Phosphoribosyl-ATP pyrophosphatase minibinder: single replacements, step by step

The target is phosphoribosyl-ATP pyrophosphatase from Alphaproteobacteria.

Target sequence: MGKSSKKTGKAKHPHTLDALYEVIVSRKKADPDESYTARLFSKGTAKIAQKLGEESVETVIEAMRKDKKLLAEESADLLYHLLVLWADRKVAPEDVWRILEKRRKI

Starting binder, 73 residues: SEEEEKNEIVLKKAKILVEFLKDVKWHKKELSQVLDDYEAGKITLKQGANKVYKVMDRKREAKKIEYGGGYYV

Modelled complex:
Amino acid sequence: MGKSSKKTGKAKHPHTLDALYEVIVSRKKADPDESYTARLFSKGTAKIAQKLGEESVETVIEAMRKDKKLLAEESADLLYHLLVLWADRKVAPEDVWRILEKRRKI
Amino acid sequence: SEEEEKNEIVLKKAKILVEFLKDVKWHKKELSQVLDDYEAGKITLKQGANKVYKVMDRKREAKKIEYGGGYYV
Repeated sequence: MGKSSKKTGKAKHPHTLDALYEVIVSRKKADPDESYTARLFSKGTAKIAQKLGEESVETVIEAMRKDKKLLAEESADLLYHLLVLWADRKVAPEDVWRILEKRRKI
Repeated sequence: SEEEEKNEIVLKKAKILVEFLKDVKWHKKELSQVLDDYEAGKITLKQGANKVYKVMDRKREAKKIEYGGGYYV
């Protein structure tokens, strides 16, 4: 609610993930030999889901030590692979944000 | 202790990672060796957890190459 009328504080975080999602979608037809994201799409849903599971376990492991930067790095990898899964299954991030918003008002 | 509980979680999750890794990869082999050494009593729980962390550190460096230096931002 800043008088600066910038709307930047609320939109910046969703814009970052929304922007990343757009990059991920743009890589669906990229060369799998030149793009890790394109390679994930070429390997299919099971591989993407497997990578998401791996990153989640790695995030739990990093949470056990005190270095916050390493946890943030694994968290970014986890979020990235989740967004790839959404793009693979055609889930719009807006639908996920809407669900989260509804649950905030419990 | 809290440290012991965290170290147990690290080894338990390392075992899950090994089960997820379908292909023979260097970090699967290294994690499996840490788990085998711990089960055989060759290293302590704390030593095992620290070795898992070292494998994680090397894997993180390998990801930078695999991902092409930050392509997701």

Every structure and every outcome below was computed, not measured, and the predictions may be wrong.

1. Scored Tyr72→Lys on the starting binder. Verdict: a predicted loss. Position 72 is in the binder's C-terminal loop. Tyr72 had rested against the target's Leu20 and Tyr80 and hydrogen-bonded to its Asp77. Lys72 only grazed Asp77. The likely reason is the missing aromatic ring, since a lysine's charge did not make up for it even beside an acidic residue. The starting binder remained the running best.

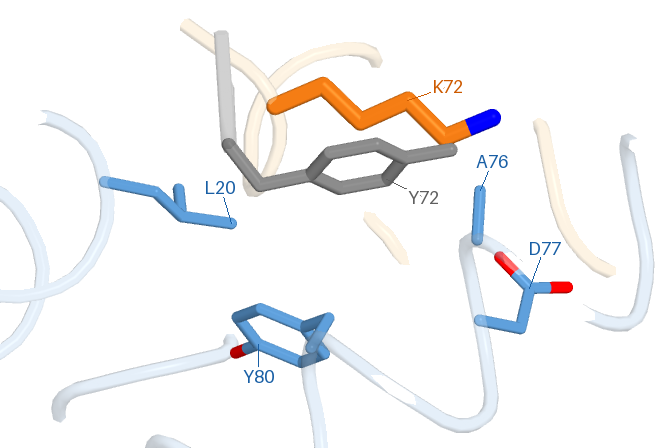
Close-up of Tyr72→Lys, with the old side chain gray, the new one orange and target residues Leu20, Ala76, Asp77 and Tyr80 blue. Each close-up shows one of several predicted models, with close polar atoms joined by dashes; the description keeps to bonds found in a majority of the models.

2. On this prediction, Val10→Ala would make binding weaker. Val10 is on the binder's first helix, where it sat against the target's Met64. Ala10 made only slight contact with Met64 and Ile61. Elsewhere, the binder's Tyr67 gained a hydrogen bond to the target's Glu55, but the design still ranked lower. Alanine is probably too small to cover this greasy patch. The replacement was dropped.

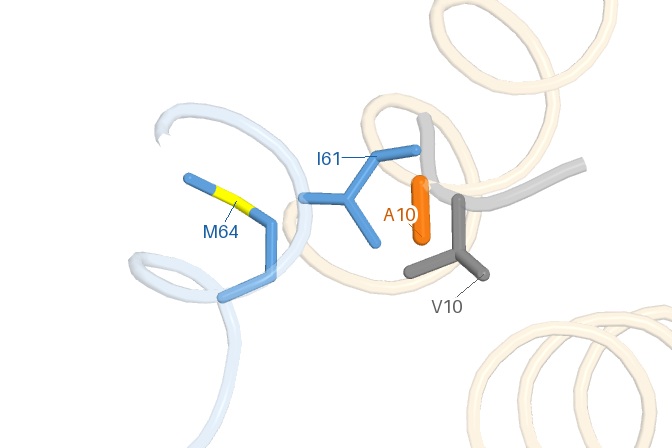
Close-up of Val10→Ala with target residues Ile61 and Met64.

3. Scoring Tyr53→Ser suggests poorer binding to the target. Tyr53, on the binder's third helix, had lain against the target's Ile61 and Arg65; Ser53 kept only Arg65. The model also showed some gains: binder Asp23 formed a salt bridge with target Lys47, and binder Tyr67 reached target Glu55 and His81. Those did not rescue the design, perhaps because serine is too small and polar to replace a broad ring next to Ile61. The starting binder stayed in place.

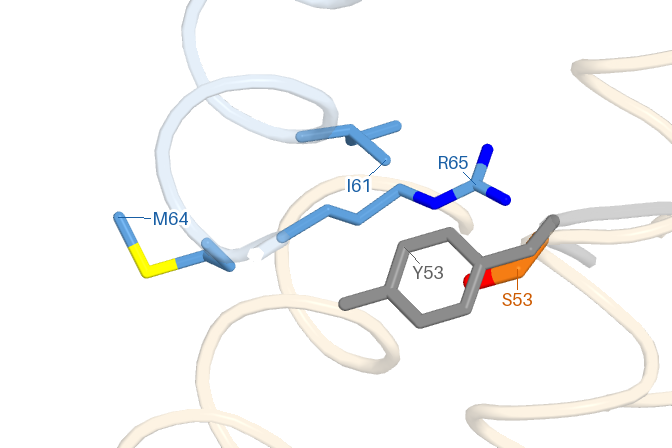
Close-up of Tyr53→Ser with target residues Ile61, Met64 and Arg65.

4. Scored Val52→Gln. Verdict: a large predicted loss. Val52, also on the third helix, had only brushed the target's Ile61, and Gln52 had no lasting contact with the target at all. A close approach between two positive charges, binder Lys59 and target Lys51, disappeared as well, which would not be expected to hurt. So little contact was at stake that the interface does not explain a drop this big. The running best did not change.

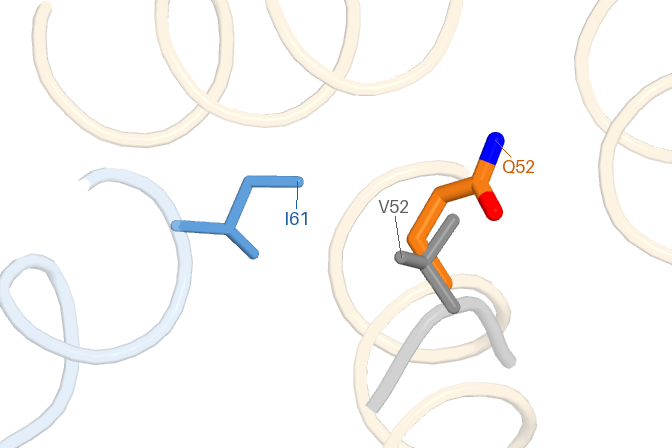
Close-up of Val52→Gln with target residue Ile61.

5. On this prediction, Val10→Tyr would make binding much weaker. This was the second replacement at position 10, now with a far larger side chain. Val10 had touched the target's Met64; Tyr10 touched nothing reliably, and the whole binder settled differently. Binder Lys6 and Ile9 lost Met64, while Lys13, Leu17 and Phe20 picked up other target contacts. Tyrosine is probably too bulky here, as alanine seemed too small. The replacement was not kept.

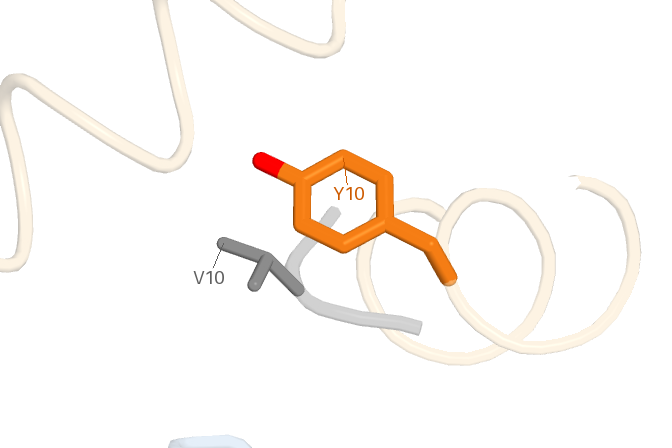
Close-up of Val10→Tyr, with the old binder laid onto the new pose and no target residue close enough to be drawn.

6. Scoring Tyr72→Ser suggests poorer binding to the target. Back in the C-terminal loop, the change removed the contacts with target Leu20 and Tyr80 and the hydrogen bond to Asp77. In their place, the backbone of Ser72 hydrogen-bonded to the target's Arg27, and binder Tyr67 gained a hydrogen bond to Glu55. As with lysine, the loss of the ring is the likeliest cause. The starting binder was still the one to build on.

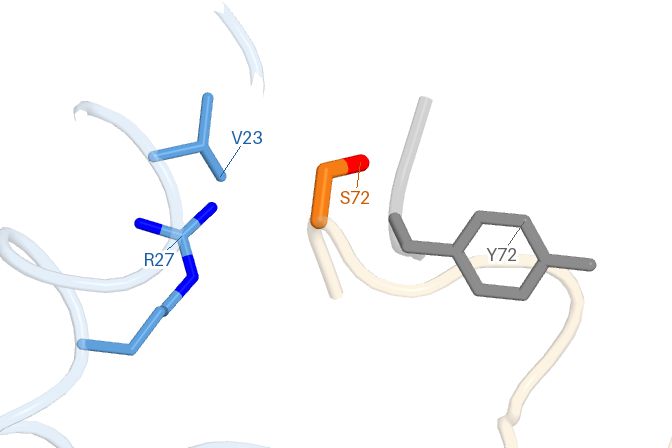
Close-up of Tyr72→Ser, with the old binder laid onto the new pose and target residues Val23 and Arg27.

7. Scored Arg60→Tyr. Verdict: a large predicted loss. Arg60, on the third helix, had formed salt bridges with three acidic target residues, Glu62, Glu73 and Glu74, and lay against Leu70, despite having the target's positive Arg65 nearby. With Tyr60 the model could not place the binder with any confidence, so its new contacts cannot be read. Losing the positive charge in such an acidic setting is a plausible reason. The replacement was discarded.

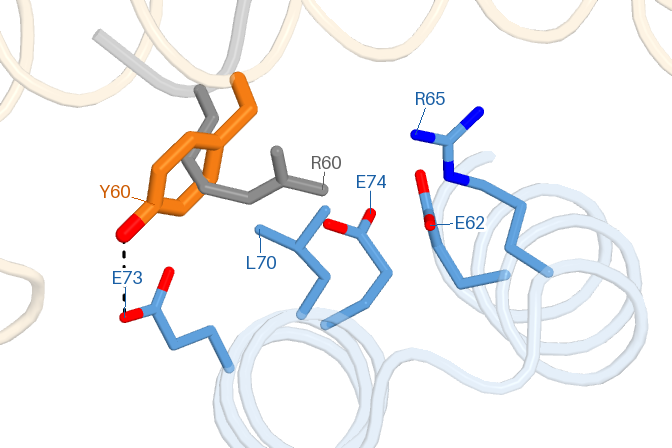
Close-up of Arg60→Tyr with target residues Glu62, Arg65, Leu70, Glu73 and Glu74.

8. On this prediction, Arg60→Asn would make binding weaker. Asparagine is polar but uncharged. Asn60 kept a hydrogen bond to the target's Glu62, but the salt bridges to Glu62, Glu73 and Glu74 were gone, along with the contact with Leu70. Binder Tyr72 also lost its hydrogen bond to Asp77, while Tyr67 gained one to Glu55. One hydrogen bond probably cannot stand in for three charge pairs. The starting binder remained the running best.

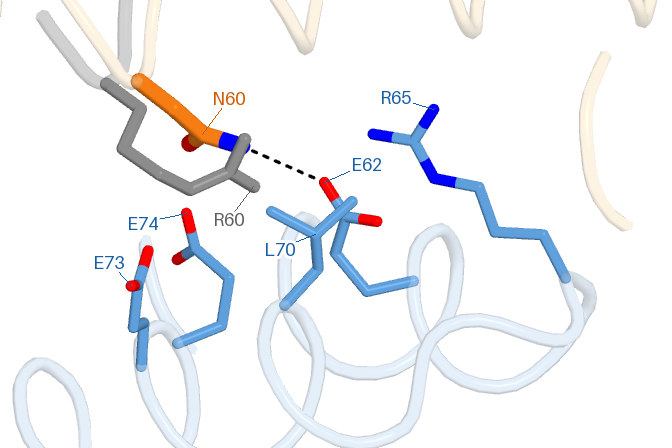
Close-up of Arg60→Asn with target residues Glu62, Arg65, Leu70, Glu73 and Glu74.

9. Scoring His27→Tyr suggests better binding to the target. Position 27 is on the binder's second helix, and neither His27 nor Tyr27 held a lasting contact with the target in these models. The only listed change was that binder Lys59 no longer crowded the target's Lys51, another positive charge. That may have helped slightly, but the contacts do not really account for the gain. Tyr27 was carried forward into a new running best.

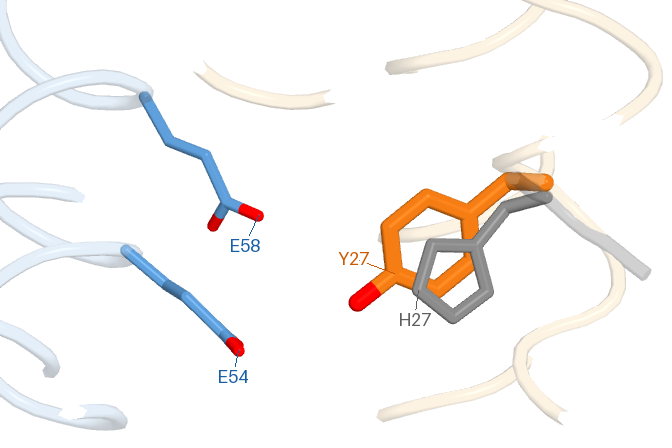
Close-up of His27→Tyr with target residues Glu54 and Glu58.

10. Scored Lys63→Ala on the Tyr27 design. Verdict: a predicted loss. Lys63, on the third helix, had salt bridges with four acidic target residues: Glu55, Glu58, Glu74 and Asp77. Ala63 had no dependable contact. Binder Tyr71 gained a contact with target Tyr36, while Lys13 and Leu17 let go of Val57. Removing a positive charge from the middle of an acidic cluster is the probable cause. The running best stood.

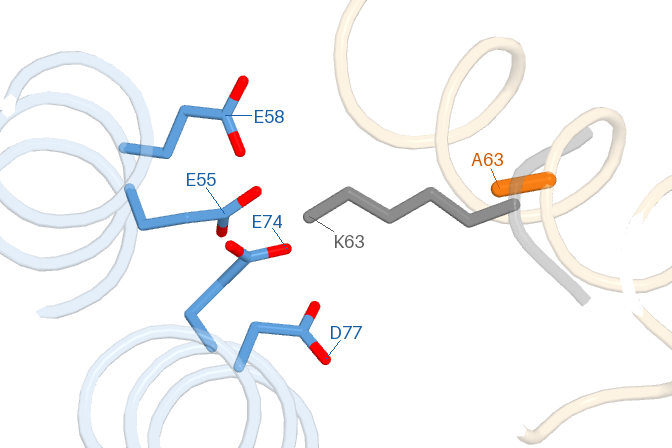
Close-up of Lys63→Ala with target residues Glu55, Glu58, Glu74 and Asp77.

11. On this prediction, Tyr53→Leu would make binding weaker. In the running best, Tyr53 lay against the target's Ile61, Met64 and Arg65. Leu53 kept Arg65, with a hydrogen bond to it from the leucine's backbone, but lost Ile61 and Met64. Leucine is greasy, so greasiness alone does not seem to be enough; the flat aromatic ring may be what covers this surface. The replacement was dropped.

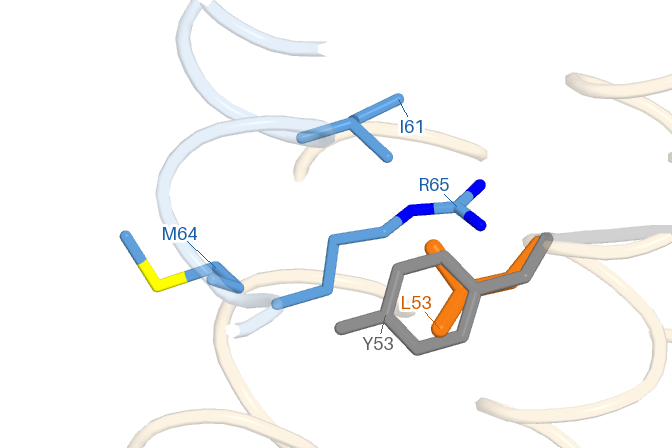
Close-up of Tyr53→Leu with target residues Ile61, Met64 and Arg65.

12. Scoring Tyr27→Lys suggests poorer binding to the target. This put a different side chain where Tyr27 had just been accepted. Neither residue held a steady contact with the target. Binder Asp23 gained a salt bridge with target Lys47, and Leu17 lost Val57. The contacts leave the result largely unexplained, though it agrees with the earlier step in favoring tyrosine here. Tyr27 stayed.

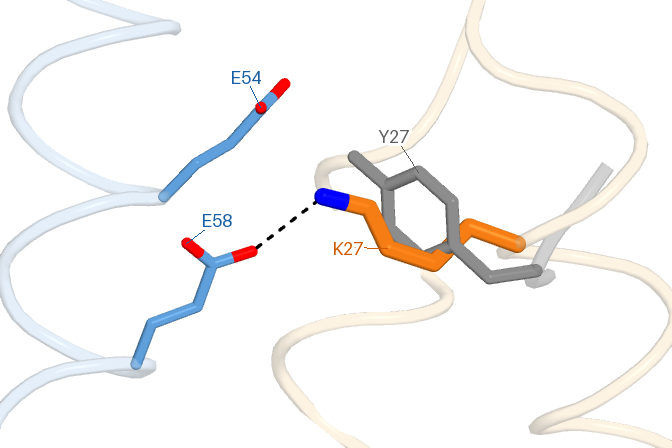
Close-up of Tyr27→Lys with target residues Glu54 and Glu58.

13. Scored Lys59→Arg. Verdict: a predicted gain. Lys59, on the third helix, had a salt bridge with the target's Glu58. Arg59 gave that up and sat near the positive Lys51, which looks unfavorable by itself. Other parts of the binder improved: Val10 reached Ile61, Lys22 reached Gln50, and Asp23 paired with Lys47. Phe20 lost its backbone hydrogen bond to Gln50. Those scattered gains may explain the result, but the evidence is mixed. Arg59 joined Tyr27 in the new running best.

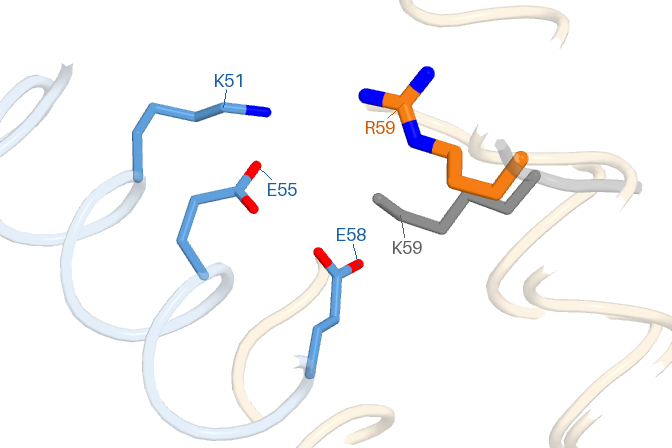
Close-up of Lys59→Arg with target residues Lys51, Glu55 and Glu58.

14. On this prediction, Leu21→Thr would make binding stronger. Position 21 is in the loop after the first helix. Leu21 had leaned on the target's Glu54, while Thr21 had no firm contact of its own. Around it, binder Asp23 formed a salt bridge with target Lys51, and binder Arg59 formed one with Glu54. A greasy leucine is a poor match for a charged glutamate, so removing it may have favored these charge pairs. Thr21 was carried forward with Tyr27 and Arg59.

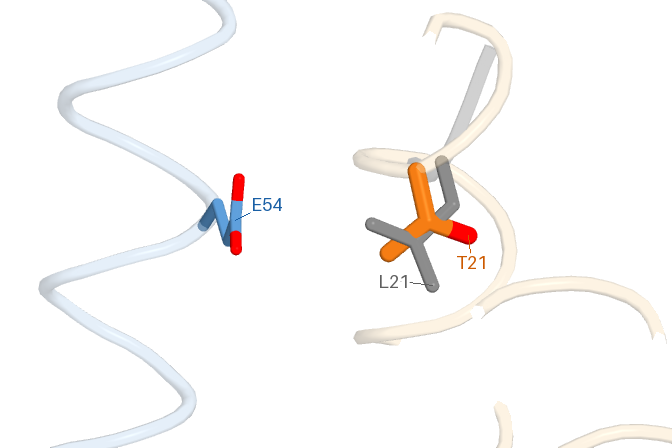
Close-up of Leu21→Thr with target residue Glu54.

15. Scoring Lys6→Gln suggests roughly unchanged binding to the target. Lys6, near the start of the first helix, lay against the target's Met64, and so did Gln6. Binder Glu2 gained a salt bridge with target Lys66, and Tyr53 a hydrogen bond to the backbone of Arg65, without a visible benefit. The charge at position 6 appears to matter little. The running best was kept.

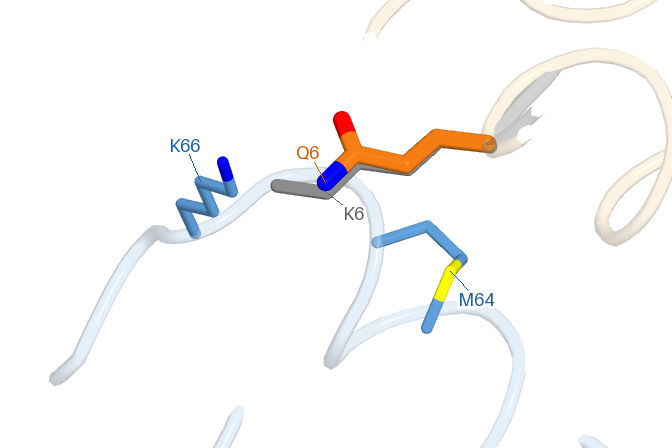
Close-up of Lys6→Gln with target residues Met64 and Lys66.

16. Scored Val73→Ile. Verdict: about neutral, as predicted. Val73 is the binder's last residue, and its backbone had hydrogen-bonded to the target's Ser35 and to the backbone of Tyr36. Ile73 lost both and only skimmed Arg27. Binder Tyr72 also lost its hydrogen bond to the backbone of Asp77. Contacts at this chain end may count for little, since losing them cost almost nothing. The design was not carried forward.

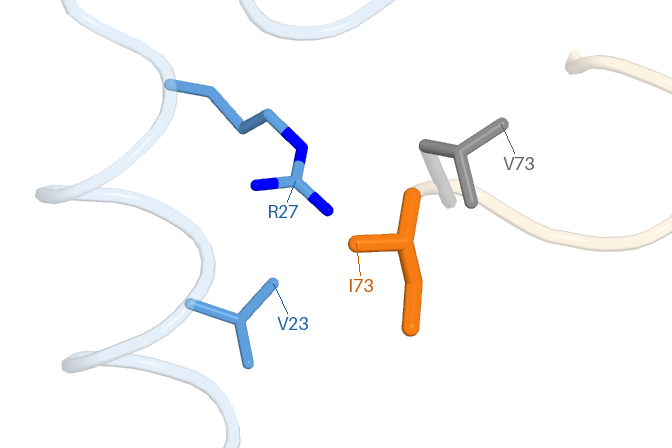
Close-up of Val73→Ile with target residues Val23 and Arg27.

17. On this prediction, Tyr53→Phe would make binding about the same. Phe53 kept the target's Ile61 and Arg65 and added Met64, while binder Leu17 gained Ile61. Phenylalanine is tyrosine without the hydroxyl, so the ring seems to do the work at position 53. That fits the poorer results with serine and leucine. Tyr53 was retained.

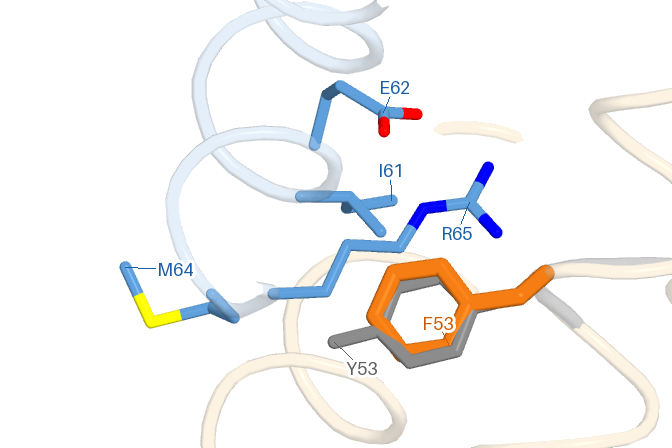
Close-up of Tyr53→Phe with target residues Ile61, Glu62, Met64 and Arg65.

18. Scoring Phe20→Met suggests little change in binding to the target. Phe20, at the end of the first helix, touched the target's Gln50, Gly53, Glu54 and Val57; Met20 kept only Gly53 and Glu54. Arg59 lost its salt bridge with Glu54, but Tyr72 and Val73 gained hydrogen bonds to the target. These changes may have offset one another, as both side chains are large and greasy. Phe20 was retained.

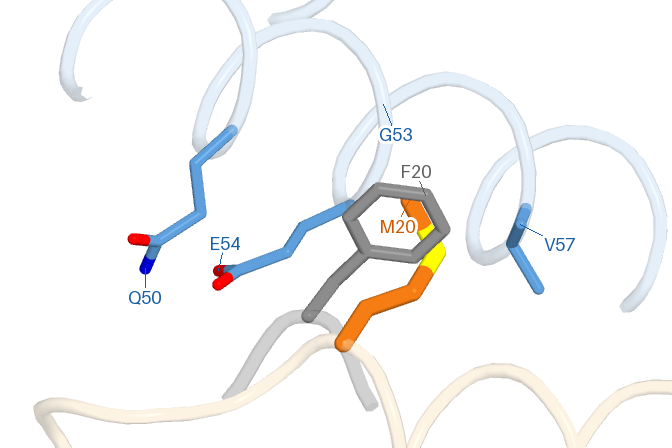
Close-up of Phe20→Met with target residues Gln50, Gly53, Glu54 and Val57.

19. Scored Lys6→Leu. Verdict: about neutral, again by prediction. Leu6 lay against the target's Met64 just as Lys6 had, and the same two side gains appeared as with glutamine: Glu2 with Lys66, and Tyr53 with the backbone of Arg65. Met64 apparently accepts a charged, polar or greasy partner here. Lys6 stayed.

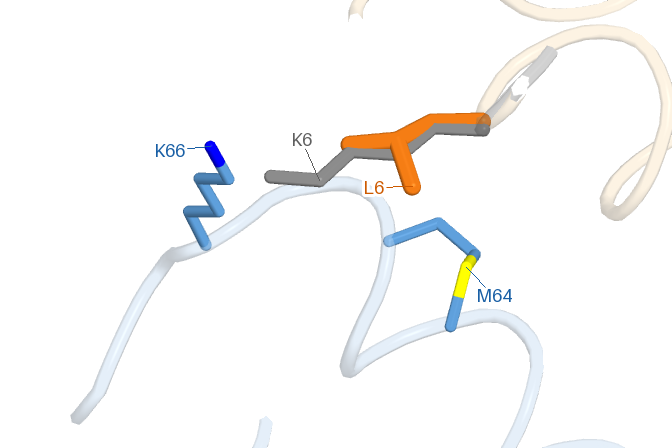
Close-up of Lys6→Leu with target residues Met64 and Lys66.

That was the last step. The overall best is the starting binder with His27→Tyr, Lys59→Arg and Leu21→Thr, and it was predicted to be far better than the start. In its final model, Tyr27 hydrogen-bonds to target Glu58, Arg59 pairs with Glu54, and Asp23 pairs with Lys47 and Lys51.

Final binder: SEEEEKNEIVLKKAKILVEFTKDVKWYKKELSQVLDDYEAGKITLKQGANKVYKVMDRRREAKKIEYGGGYYV

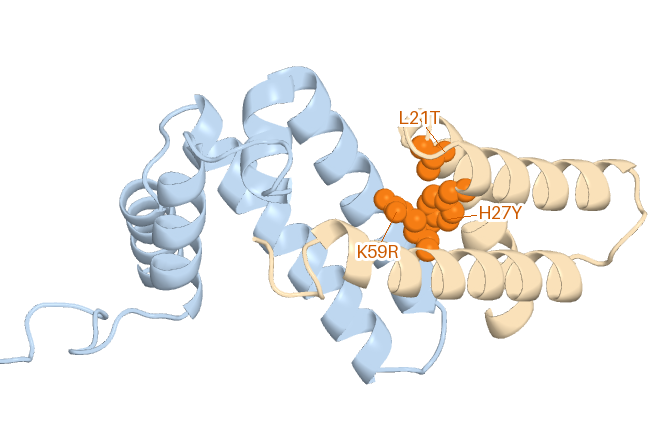
The whole final complex, with the target pale blue, the binder pale orange and the side chains that differ from the start shown as orange spheres.

What this target wants from a binder, as far as the predictions go: positive charge on the third helix, facing the target's acidic patch. Keep Arg60 and Lys63, and avoid uncharged side chains there. Position 53 favors an aromatic ring, with or without the hydroxyl, against Ile61 and Arg65. Position 72 favors tyrosine over lysine or serine. Position 10 favors valine, with alanine apparently too small and tyrosine too large. Val52 is best left alone rather than made glutamine, though the contacts do not show why.

Tyrosine at 27, arginine at 59 and threonine at 21 were each favored when tried, but the reasons are less certain, especially at 27. Positions 6 and 20 tolerated the changes tried, as did position 73, so they look like freer places to vary.